The target is an antibiotic biosynthesis monooxygenase family protein from Sphingomonadales, possibly a single domain of it.

Target sequence: MIIRIFRACIKIGLEDEFEEKYRTVSVPFMESCQGMESVSIGRPTQWTPDDYVMVSEWTSLQALQDALGSAWHEAHIPAGMEHLIASCAVEHFERM

Starting antibody Fv, with heavy and light chains each numbered sequentially: VH: EVQLVESGGGLVQPGGSLRLSCAASGFTFRKQAMSWVRQAPGKGPEWVANIFPDPEYIHYVDSVKGRFTISRDNAKNSLYLQMNSLRAEDTAVYYCARVHMFFMKLEYWGQGTLVTVSS VL: DIQMTQSPSSLSASVGDRVTVTCRASEFIDYSLNWYQQKPGKAPKVLIYAAKYLASGVPSRFSGSGSGTDFTLTISSLQPEDFATYYCQQSGKFKLTFGQGTKLEIK

Here is the predicted structure of the unmutated complex.
């Protein structure tokens, strides 16, 4: 079981478009992937004021690699959303 | 295994209509983005249209807007292209393709169906 | 729309040669560029996605590089099965565009 945490800082003024596409493009992509168990998205809070998050859980590393290929370990942005992002990062953990 | 099988091509006169079909199998069709891509004889591929799992995300190449309609029937695992007001420049092999929504790569293609628009 | 210009339009090469094909986008697309191979009578097949990643089952003699607007496909040691037409395709927008192609022929 792999936990994938993606975080992104959005360009000022583009947050509404990002939130719409996050919900209508990014989440449906994740839901289309074999072996993707769950996905949740989050917006900034007063404690984390700059970043959006996507947390996904995968049955295996192979399932994640089947979905994203050899790019799985890098913080890539879905096509058509790259212009919205100021910066991003991704991390992977084994679920205890 | 992923399979895409196009049908409905043929010879048609300018101004005529055709409806192309693509039968899909080997994956959860309703969750995948799909596309039509055409290739005129001796030319490179030209993307025609895509349809995402959310129906409000449909896009067309400008040359077919108002004439072509992409649609899907998730119960039948089928993709369609209704082509009206056909022109000679629409002559091509038409491919059905499954789109990887993250990289927008066309990862699976059918065999294609030939559409010939000629007087 | 984003225009994709490939160079050269065709080239002749021998088995074992190193071959380079270039692709230029009319506007910045970062790394959102895919490469395809097409053999006569067949549908195109994806080789490289996101500028540099090999698609599944693609031999390691293929590589991609570039970002922004200028991209390169390289075959390090040409094999007989590599004679085909190669296309780039931008994925920076939902409206996709392909280059006009580079035909790779036996010398």
């Amino acid at each position: 079981m792999i936990i994938r945490i993606f975080r992104a800082c959005i360009k000022i003024g583009l947050e509404d478009e990002f939130e719409e596409k996050y919900r209508t493009v990014s989440v449906p992509f994740m839901e289309s992937c074999q072996g993707m168990e769950s996905v949740s998205i989050g917006r900034p809070t007063q404690w984390t004021p700059d970043d959006y998050v996507m947390v996904s859980e995968w049955t295996s590393l192979q399932a994640l690699q089947d979905a994203l290929g050899s790019a799985w370990h890098e913080a890539h942005i879905p096509a058509g959303m790259e212009h919205l992002i100021a910066s991003c990062a991704v991390e992977h953990f084994e679920r205890m | 295994e992923v399979q895409l099988v196009e049908s409905g091509g043929g010879l048609v006169q300018p101004g005529g209509s055709l409806r192309l079909s693509c039968a899909a199998s080997g994956f959860t069709f309703r969750k995948q983005a799909m596309s039509w891509v055409r290739q005129a004889p001796g030319k490179g591929p030209e993307w025609v249209a895509n349809i995402f799992p959310d129906p409000e995300y449909i896009h067309y190449v400008d040359s077919v807007k108002g004439r072509f309609t992409i649609s899907r029937d998730n119960a039948k695992n089928s993709l369609y292209l209704q082509m009206n007001s056909l022109r000679a420049e629409d002559t091509a092999v038409y491919y059905c393709a499954r789109v990887h929504m993250f990289f927008m790569k066309l990862e699976y293609w059918g065999q294609g169906t030939l559409v010939t628009v000629s007087s | 729309d984003i225009q994709m210009t490939q160079s050269p339009s065709s080239l002749s090469a021998s088995v074992g040669d190193r071959v380079t094909v270039t692709c230029r986008a009319s506007e910045f697309i970062d790394y959102s560029l895919n490469w395809y191979q097409q053999k006569p009578g067949k549908a195109p097949k994806v080789l490289i996605y996101a500028a540099k990643y090999l698609a599944s089952g693609v031999p390691s003699r293929f590589s991609g590089s570039g970002s922004g607007t200028d991209f390169t496909l390289t075959i390090s040691s040409l094999q007989p099965e590599d004679f085909a037409t190669y296309y780039c395709q931008q994925s920076g927008k939902f409206k996709l565009t392909f280059g006009q192609g580079t035909k790779l022929e036996i010398k």

All structures and binding changes here are computed predictions, not laboratory measurements.

## Round 1: light S32P

Problem: Light S32, in CDR-L1, hydrogen-bonds to target E82. Does S32P reduce predicted binding?

Solution: Yes, it reduces it. Proline rests against target A79 but has no hydroxyl to offer E82, which probably accounts for the loss. Heavy F103 also slips off target A71. The starting design remains the best so far.

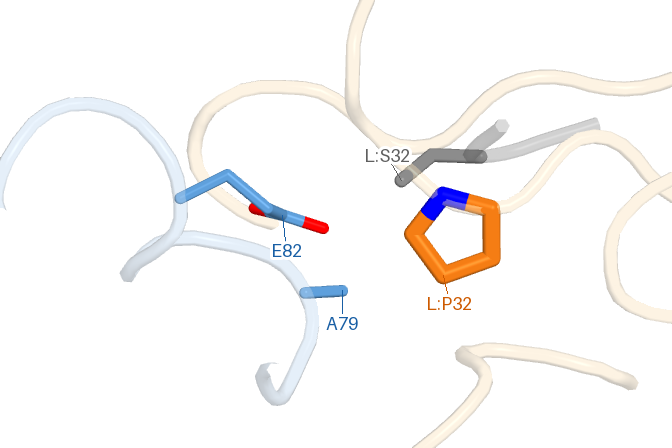
Light S32P beside target A79 and E82, with the old side chain gray, the new one orange and target residues blue. Each close-up shows one of several predicted models, with close polar atoms joined by dashes; only those that persist from model to model count as bonds in the text.

## Round 2: light S91Y

Problem: Light S91, in CDR-L3, grazes target A79 and G80. Would S91Y tighten or loosen the predicted grip?

Solution: Loosen it, by a lot. The model cannot place this variant reliably, so its contacts are unknown. A tyrosine ring may simply be too large to fit so near the target loop.

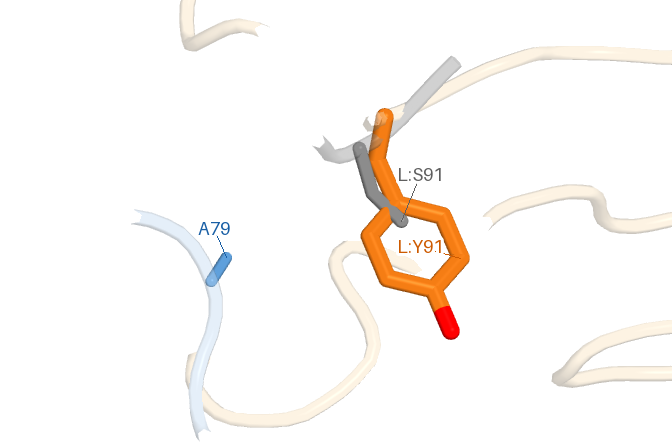
Light S91Y with target A79.

## Round 3: heavy F102I

Problem: Heavy F102, in CDR-H3, lies against target F29, L68, H76, I77 and P78, and its backbone hydrogen-bonds to that of A79. Quick sanity check on F102I: predicted gain, loss, or wash?

Solution: Loss. Isoleucine keeps target F29, H76 and P78 but gives up L68, I77 and the backbone bond. Although hydrophobic, it apparently cannot span the pocket as the ring does.

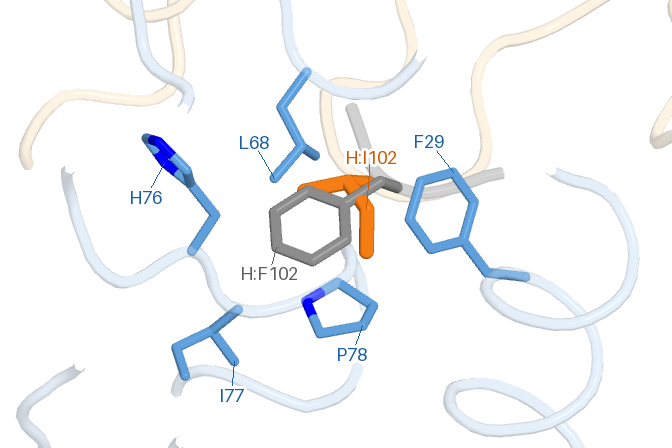
Heavy F102I among target F29, L68, H76, I77 and P78.

## Round 4: light S91A

Problem: Light S91 makes only glancing contact with target A79 and G80. Does S91A reduce predicted binding?

Solution: No, it increases it. The alanine backbone hydrogen-bonds to the backbone of target G80, and light D30 now meets target E82. Dropping the hydroxyl probably lets CDR-L3 settle closer, consistent with tyrosine's poor showing here. S91A is carried forward in the best design so far.

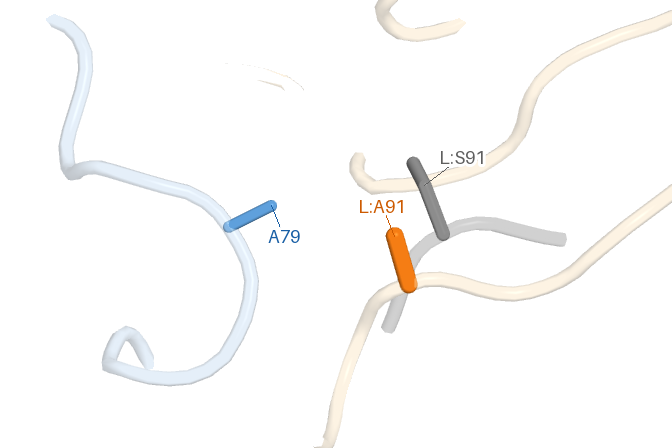
Light S91A with target A79.

## Round 5: heavy F52W

Problem: Heavy F52, in CDR-H2, rests on target V25. Would F52W tighten or loosen the predicted grip?

Solution: Loosen it. Tryptophan still reaches target V25, but heavy Y57 no longer does, and the contacts gained with light S91A disappear. The larger ring seems to unsettle the surrounding fit.

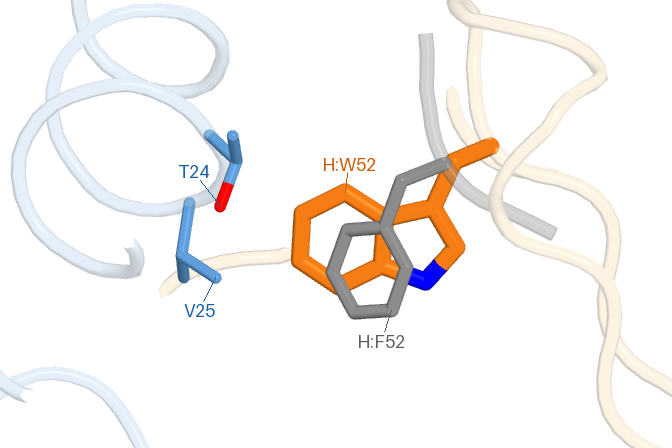
Heavy F52W near target T24 and V25.

## Round 6: light G92R

Problem: Light G92, in CDR-L3, brushes target G80, E82 and H83. Quick sanity check on G92R: predicted gain, loss, or wash?

Solution: Loss. Arginine forms a salt bridge with target E82 and a backbone hydrogen bond with G80, while light D30 loses touch with E82. The new contacts look favorable and do not explain the result. Perhaps the loop depends on glycine's small size or backbone freedom.

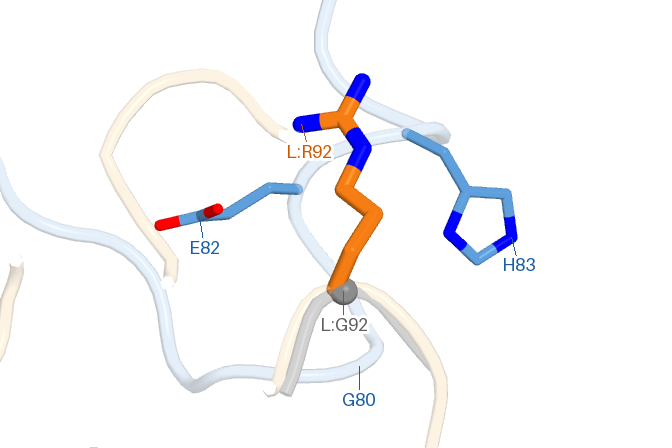
Light G92R near target G80, E82 and H83.

## Round 7: heavy F102L

Problem: Heavy F102 sits among target F29, L68, H76, I77 and P78, with a backbone bond to A79. Does F102L reduce predicted binding?

Solution: Yes, it reduces it. Like isoleucine, leucine holds target F29, H76 and P78 but loses L68, I77 and the backbone bond. Heavy M104 also leaves target A79. Moving the branch point does not help, which suggests that the ring's breadth matters.

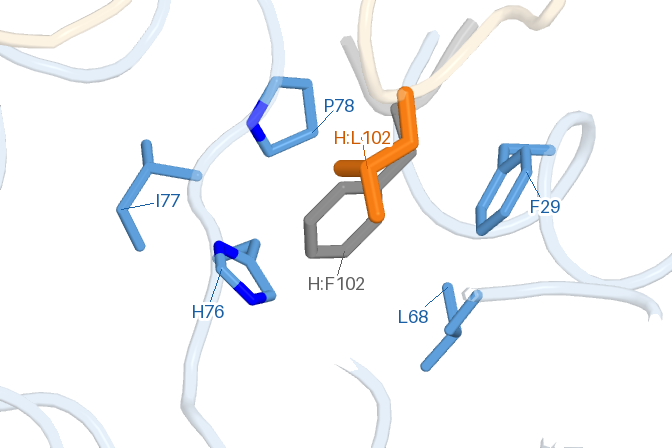
Heavy F102L among target F29, L68, H76, I77 and P78.

## Round 8: heavy P53L

Problem: Heavy P53, in CDR-H2, only just reaches target P28. Would P53L tighten or loosen the predicted grip?

Solution: Loosen it sharply. Leucine makes fuller contact with target P28, and heavy M101 picks up target V25, so the contacts leave the drop unexplained. Proline's rigid backbone may be needed to shape the loop.

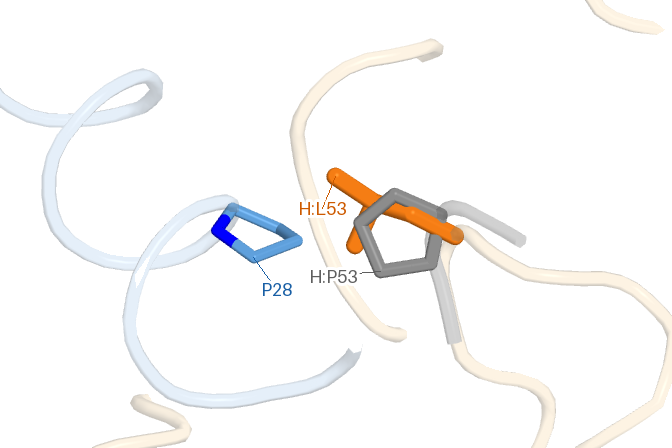
Heavy P53L with target P28.

## Round 9: heavy Y57N

Problem: Heavy Y57, in CDR-H2, leans on target V25. Quick sanity check on Y57N: predicted gain, loss, or wash?

Solution: Wash. Asparagine only skims target T24 and V25, while heavy F52 loses target V25 and light F94 loses target K21. The tyrosine ring appears dispensable, but replacing it brings no clear benefit, so the best design so far keeps it.

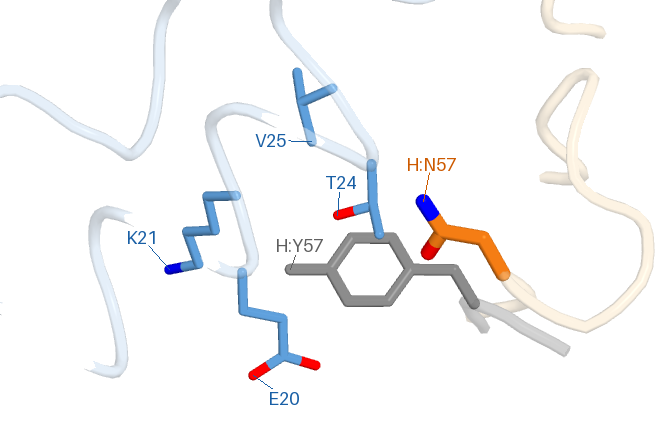
Heavy Y57N near target E20, K21, T24 and V25.

## Round 10: light G92M

Problem: Light G92 lies in faint contact with target G80, E82 and H83. Does G92M reduce predicted binding?

Solution: Yes, it reduces it. Methionine touches target E82 and bonds to G80 through the backbone, but light A91 loses its own bond to G80 and light D30 leaves E82. With charged and neutral replacements both costly, the likely trouble is a long side chain in glycine's place.

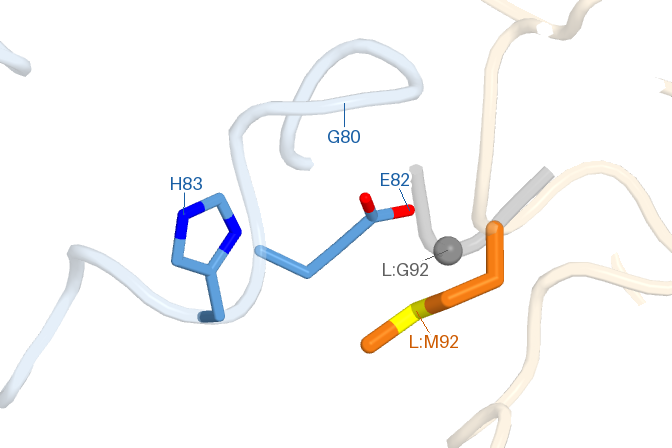
Light G92M near target G80, E82 and H83.

## Round 11: heavy Y57K

Problem: Heavy Y57 lies against target V25. Would Y57K tighten or loosen the predicted grip?

Solution: Loosen it greatly. Lysine hydrogen-bonds to the backbone of target T24, but heavy F52, heavy F103 and light Y31 lose target V25, A71 and H76, respectively. Since asparagine is tolerated, the missing ring is an unlikely cause. A positive charge may be unwelcome beside hydrophobic V25 and near target K21.

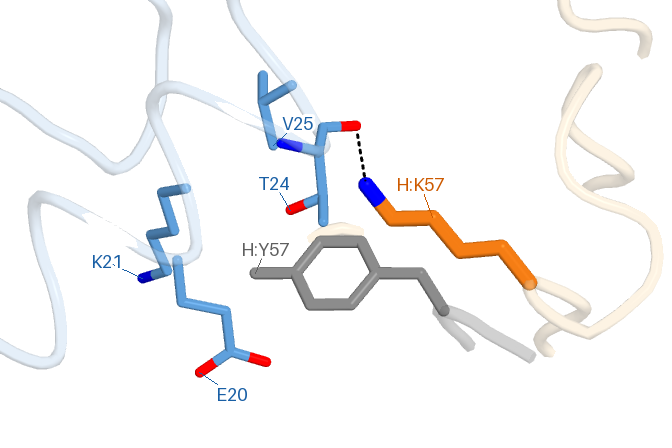
Heavy Y57K near target E20, K21, T24 and V25.

## Round 12: heavy F52H

Problem: The ring of heavy F52 meets target V25. Quick sanity check on F52H: predicted gain, loss, or wash?

Solution: Loss. Histidine finds no lasting contact with the target, and heavy F103 comes away from target A71. A smaller, more polar ring is probably a poorer partner for valine.

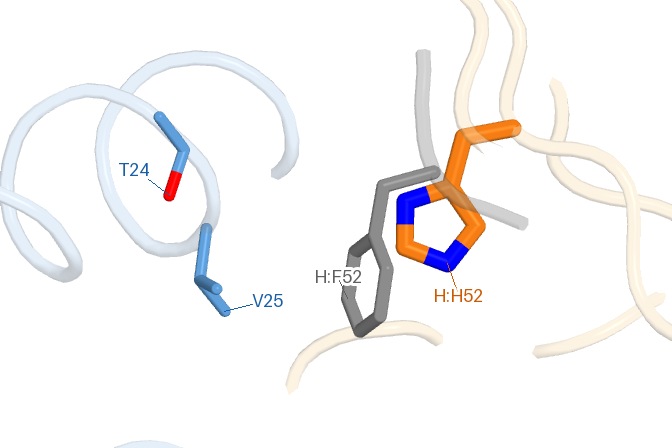
Heavy F52H near target T24 and V25.

## Round 13: heavy F52I

Problem: Heavy F52 makes a hydrophobic contact with target V25. Does F52I reduce predicted binding?

Solution: Yes, it reduces it greatly. Isoleucine has no stable hold on the target, and heavy Y57 also loses V25. New contacts from heavy P55 to target T24 and heavy M101 to target V25 do not compensate. Together, the replacements here suggest a need for a flat, nonpolar ring of phenylalanine's size.

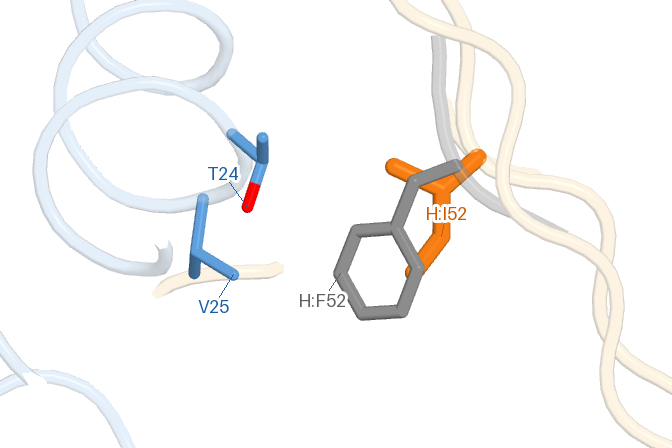
Heavy F52I near target T24 and V25.

## Round 14: heavy F103M

Problem: Heavy F103, in CDR-H3, covers target L68 and A71. Would F103M tighten or loosen the predicted grip?

Solution: Loosen it substantially. The modelled complex is too uncertain to read contacts from. Flexible methionine may lack the firm, flat surface that phenylalanine presents to this nonpolar patch.

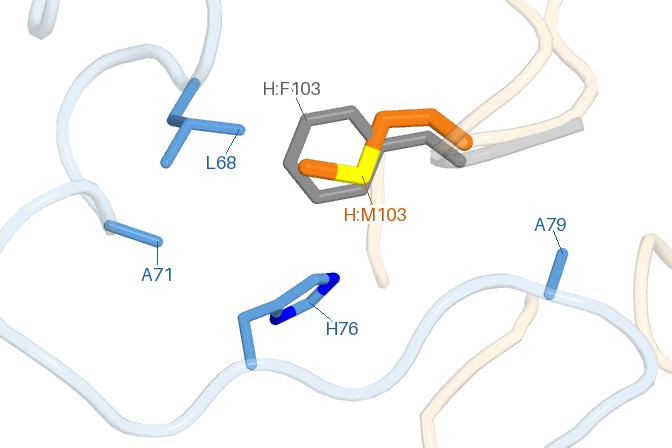
Heavy F103M near target L68, A71, H76 and A79.

## Round 15: heavy Q32H

Problem: Heavy Q32, in CDR-H1, just grazes target S32. Quick sanity check on Q32H: predicted gain, loss, or wash?

Solution: Gain, and a large one. Histidine sits against target S32, and light S32 adds contact with target A79, although heavy F102 lets go of target I77. A compact polar ring plausibly fits the serine better than flexible glutamine does, though these modest changes only partly explain so large an effect. Q32H joins light S91A in the best design so far.

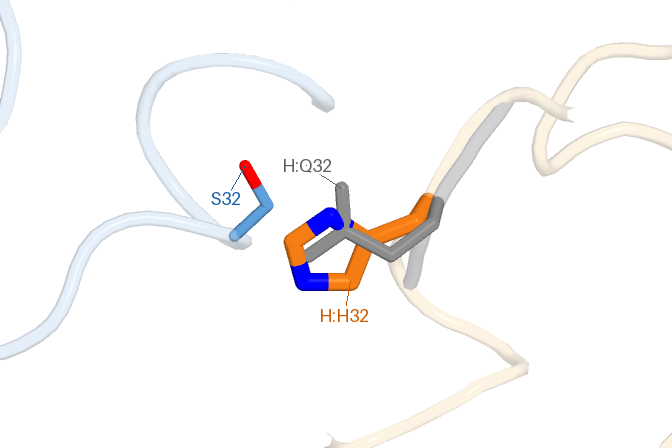
Heavy Q32H with target S32.

## Round 16: heavy F102S

Problem: Heavy F102 now contacts target F29, L68, H76 and P78 and retains its backbone bond to A79. Does F102S reduce predicted binding?

Solution: Yes, it reduces it. Serine keeps target F29 and the backbone bond but loses L68, H76 and P78, and light Y31 and Y53 both release target H76. The bond alone is evidently not enough. Every replacement tried here loses L68, pointing to the ring's ability to fill the pocket.

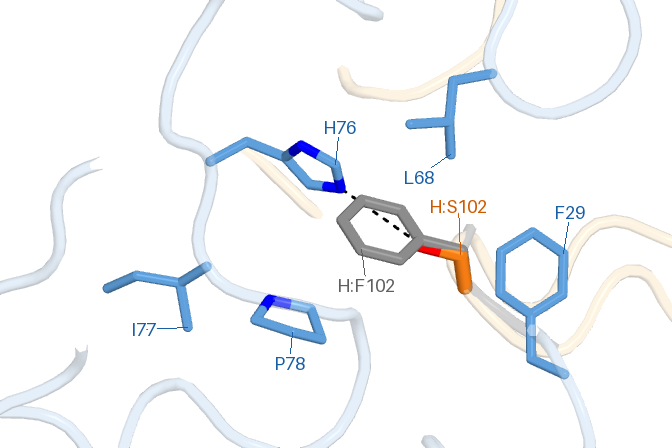
Heavy F102S among target F29, L68, H76, I77 and P78.

## What the predictions favor

The best design overall carries light S91A and heavy Q32H. It has a confidently modelled interface and is predicted to bind far better than the starting design.

Final sequence: VH: EVQLVESGGGLVQPGGSLRLSCAASGFTFRKHAMSWVRQAPGKGPEWVANIFPDPEYIHYVDSVKGRFTISRDNAKNSLYLQMNSLRAEDTAVYYCARVHMFFMKLEYWGQGTLVTVSS VL: DIQMTQSPSSLSASVGDRVTVTCRASEFIDYSLNWYQQKPGKAPKVLIYAAKYLASGVPSRFSGSGSGTDFTLTISSLQPEDFATYYCQQAGKFKLTFGQGTKLEIK

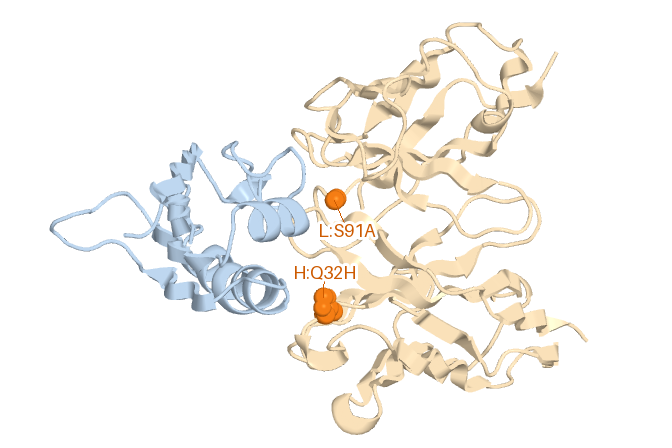
The final complex, with the target pale blue, the binder pale orange and side chains that differ from the start shown as orange spheres.

The predictions favor phenylalanine against the target's nonpolar patches: heavy F102 among target F29, L68, H76 and P78, heavy F103 over target L68 and A71, and heavy F52 on target V25. Beside target S32, they prefer histidine to glutamine at heavy position 32. Heavy H100 and light Y31, Y49 and Y53 add hydrogen bonds along the target from A67 to I77, though none of them is tested by mutation.

Near target A79, G80 and E82, small residues fare best: alanine at light 91, glycine at light 92 and a hydrogen-bonding serine at light 32. Heavy 53 does better with proline than leucine, while heavy 57 accepts tyrosine or asparagine.

The changes to avoid are bulk at light 91 or 92, proline at light 32, lysine at heavy 57, and trading those phenylalanines for aliphatic chains, polar groups or, at heavy 52, a larger ring. An added contact, even a salt bridge, does not guarantee stronger predicted binding.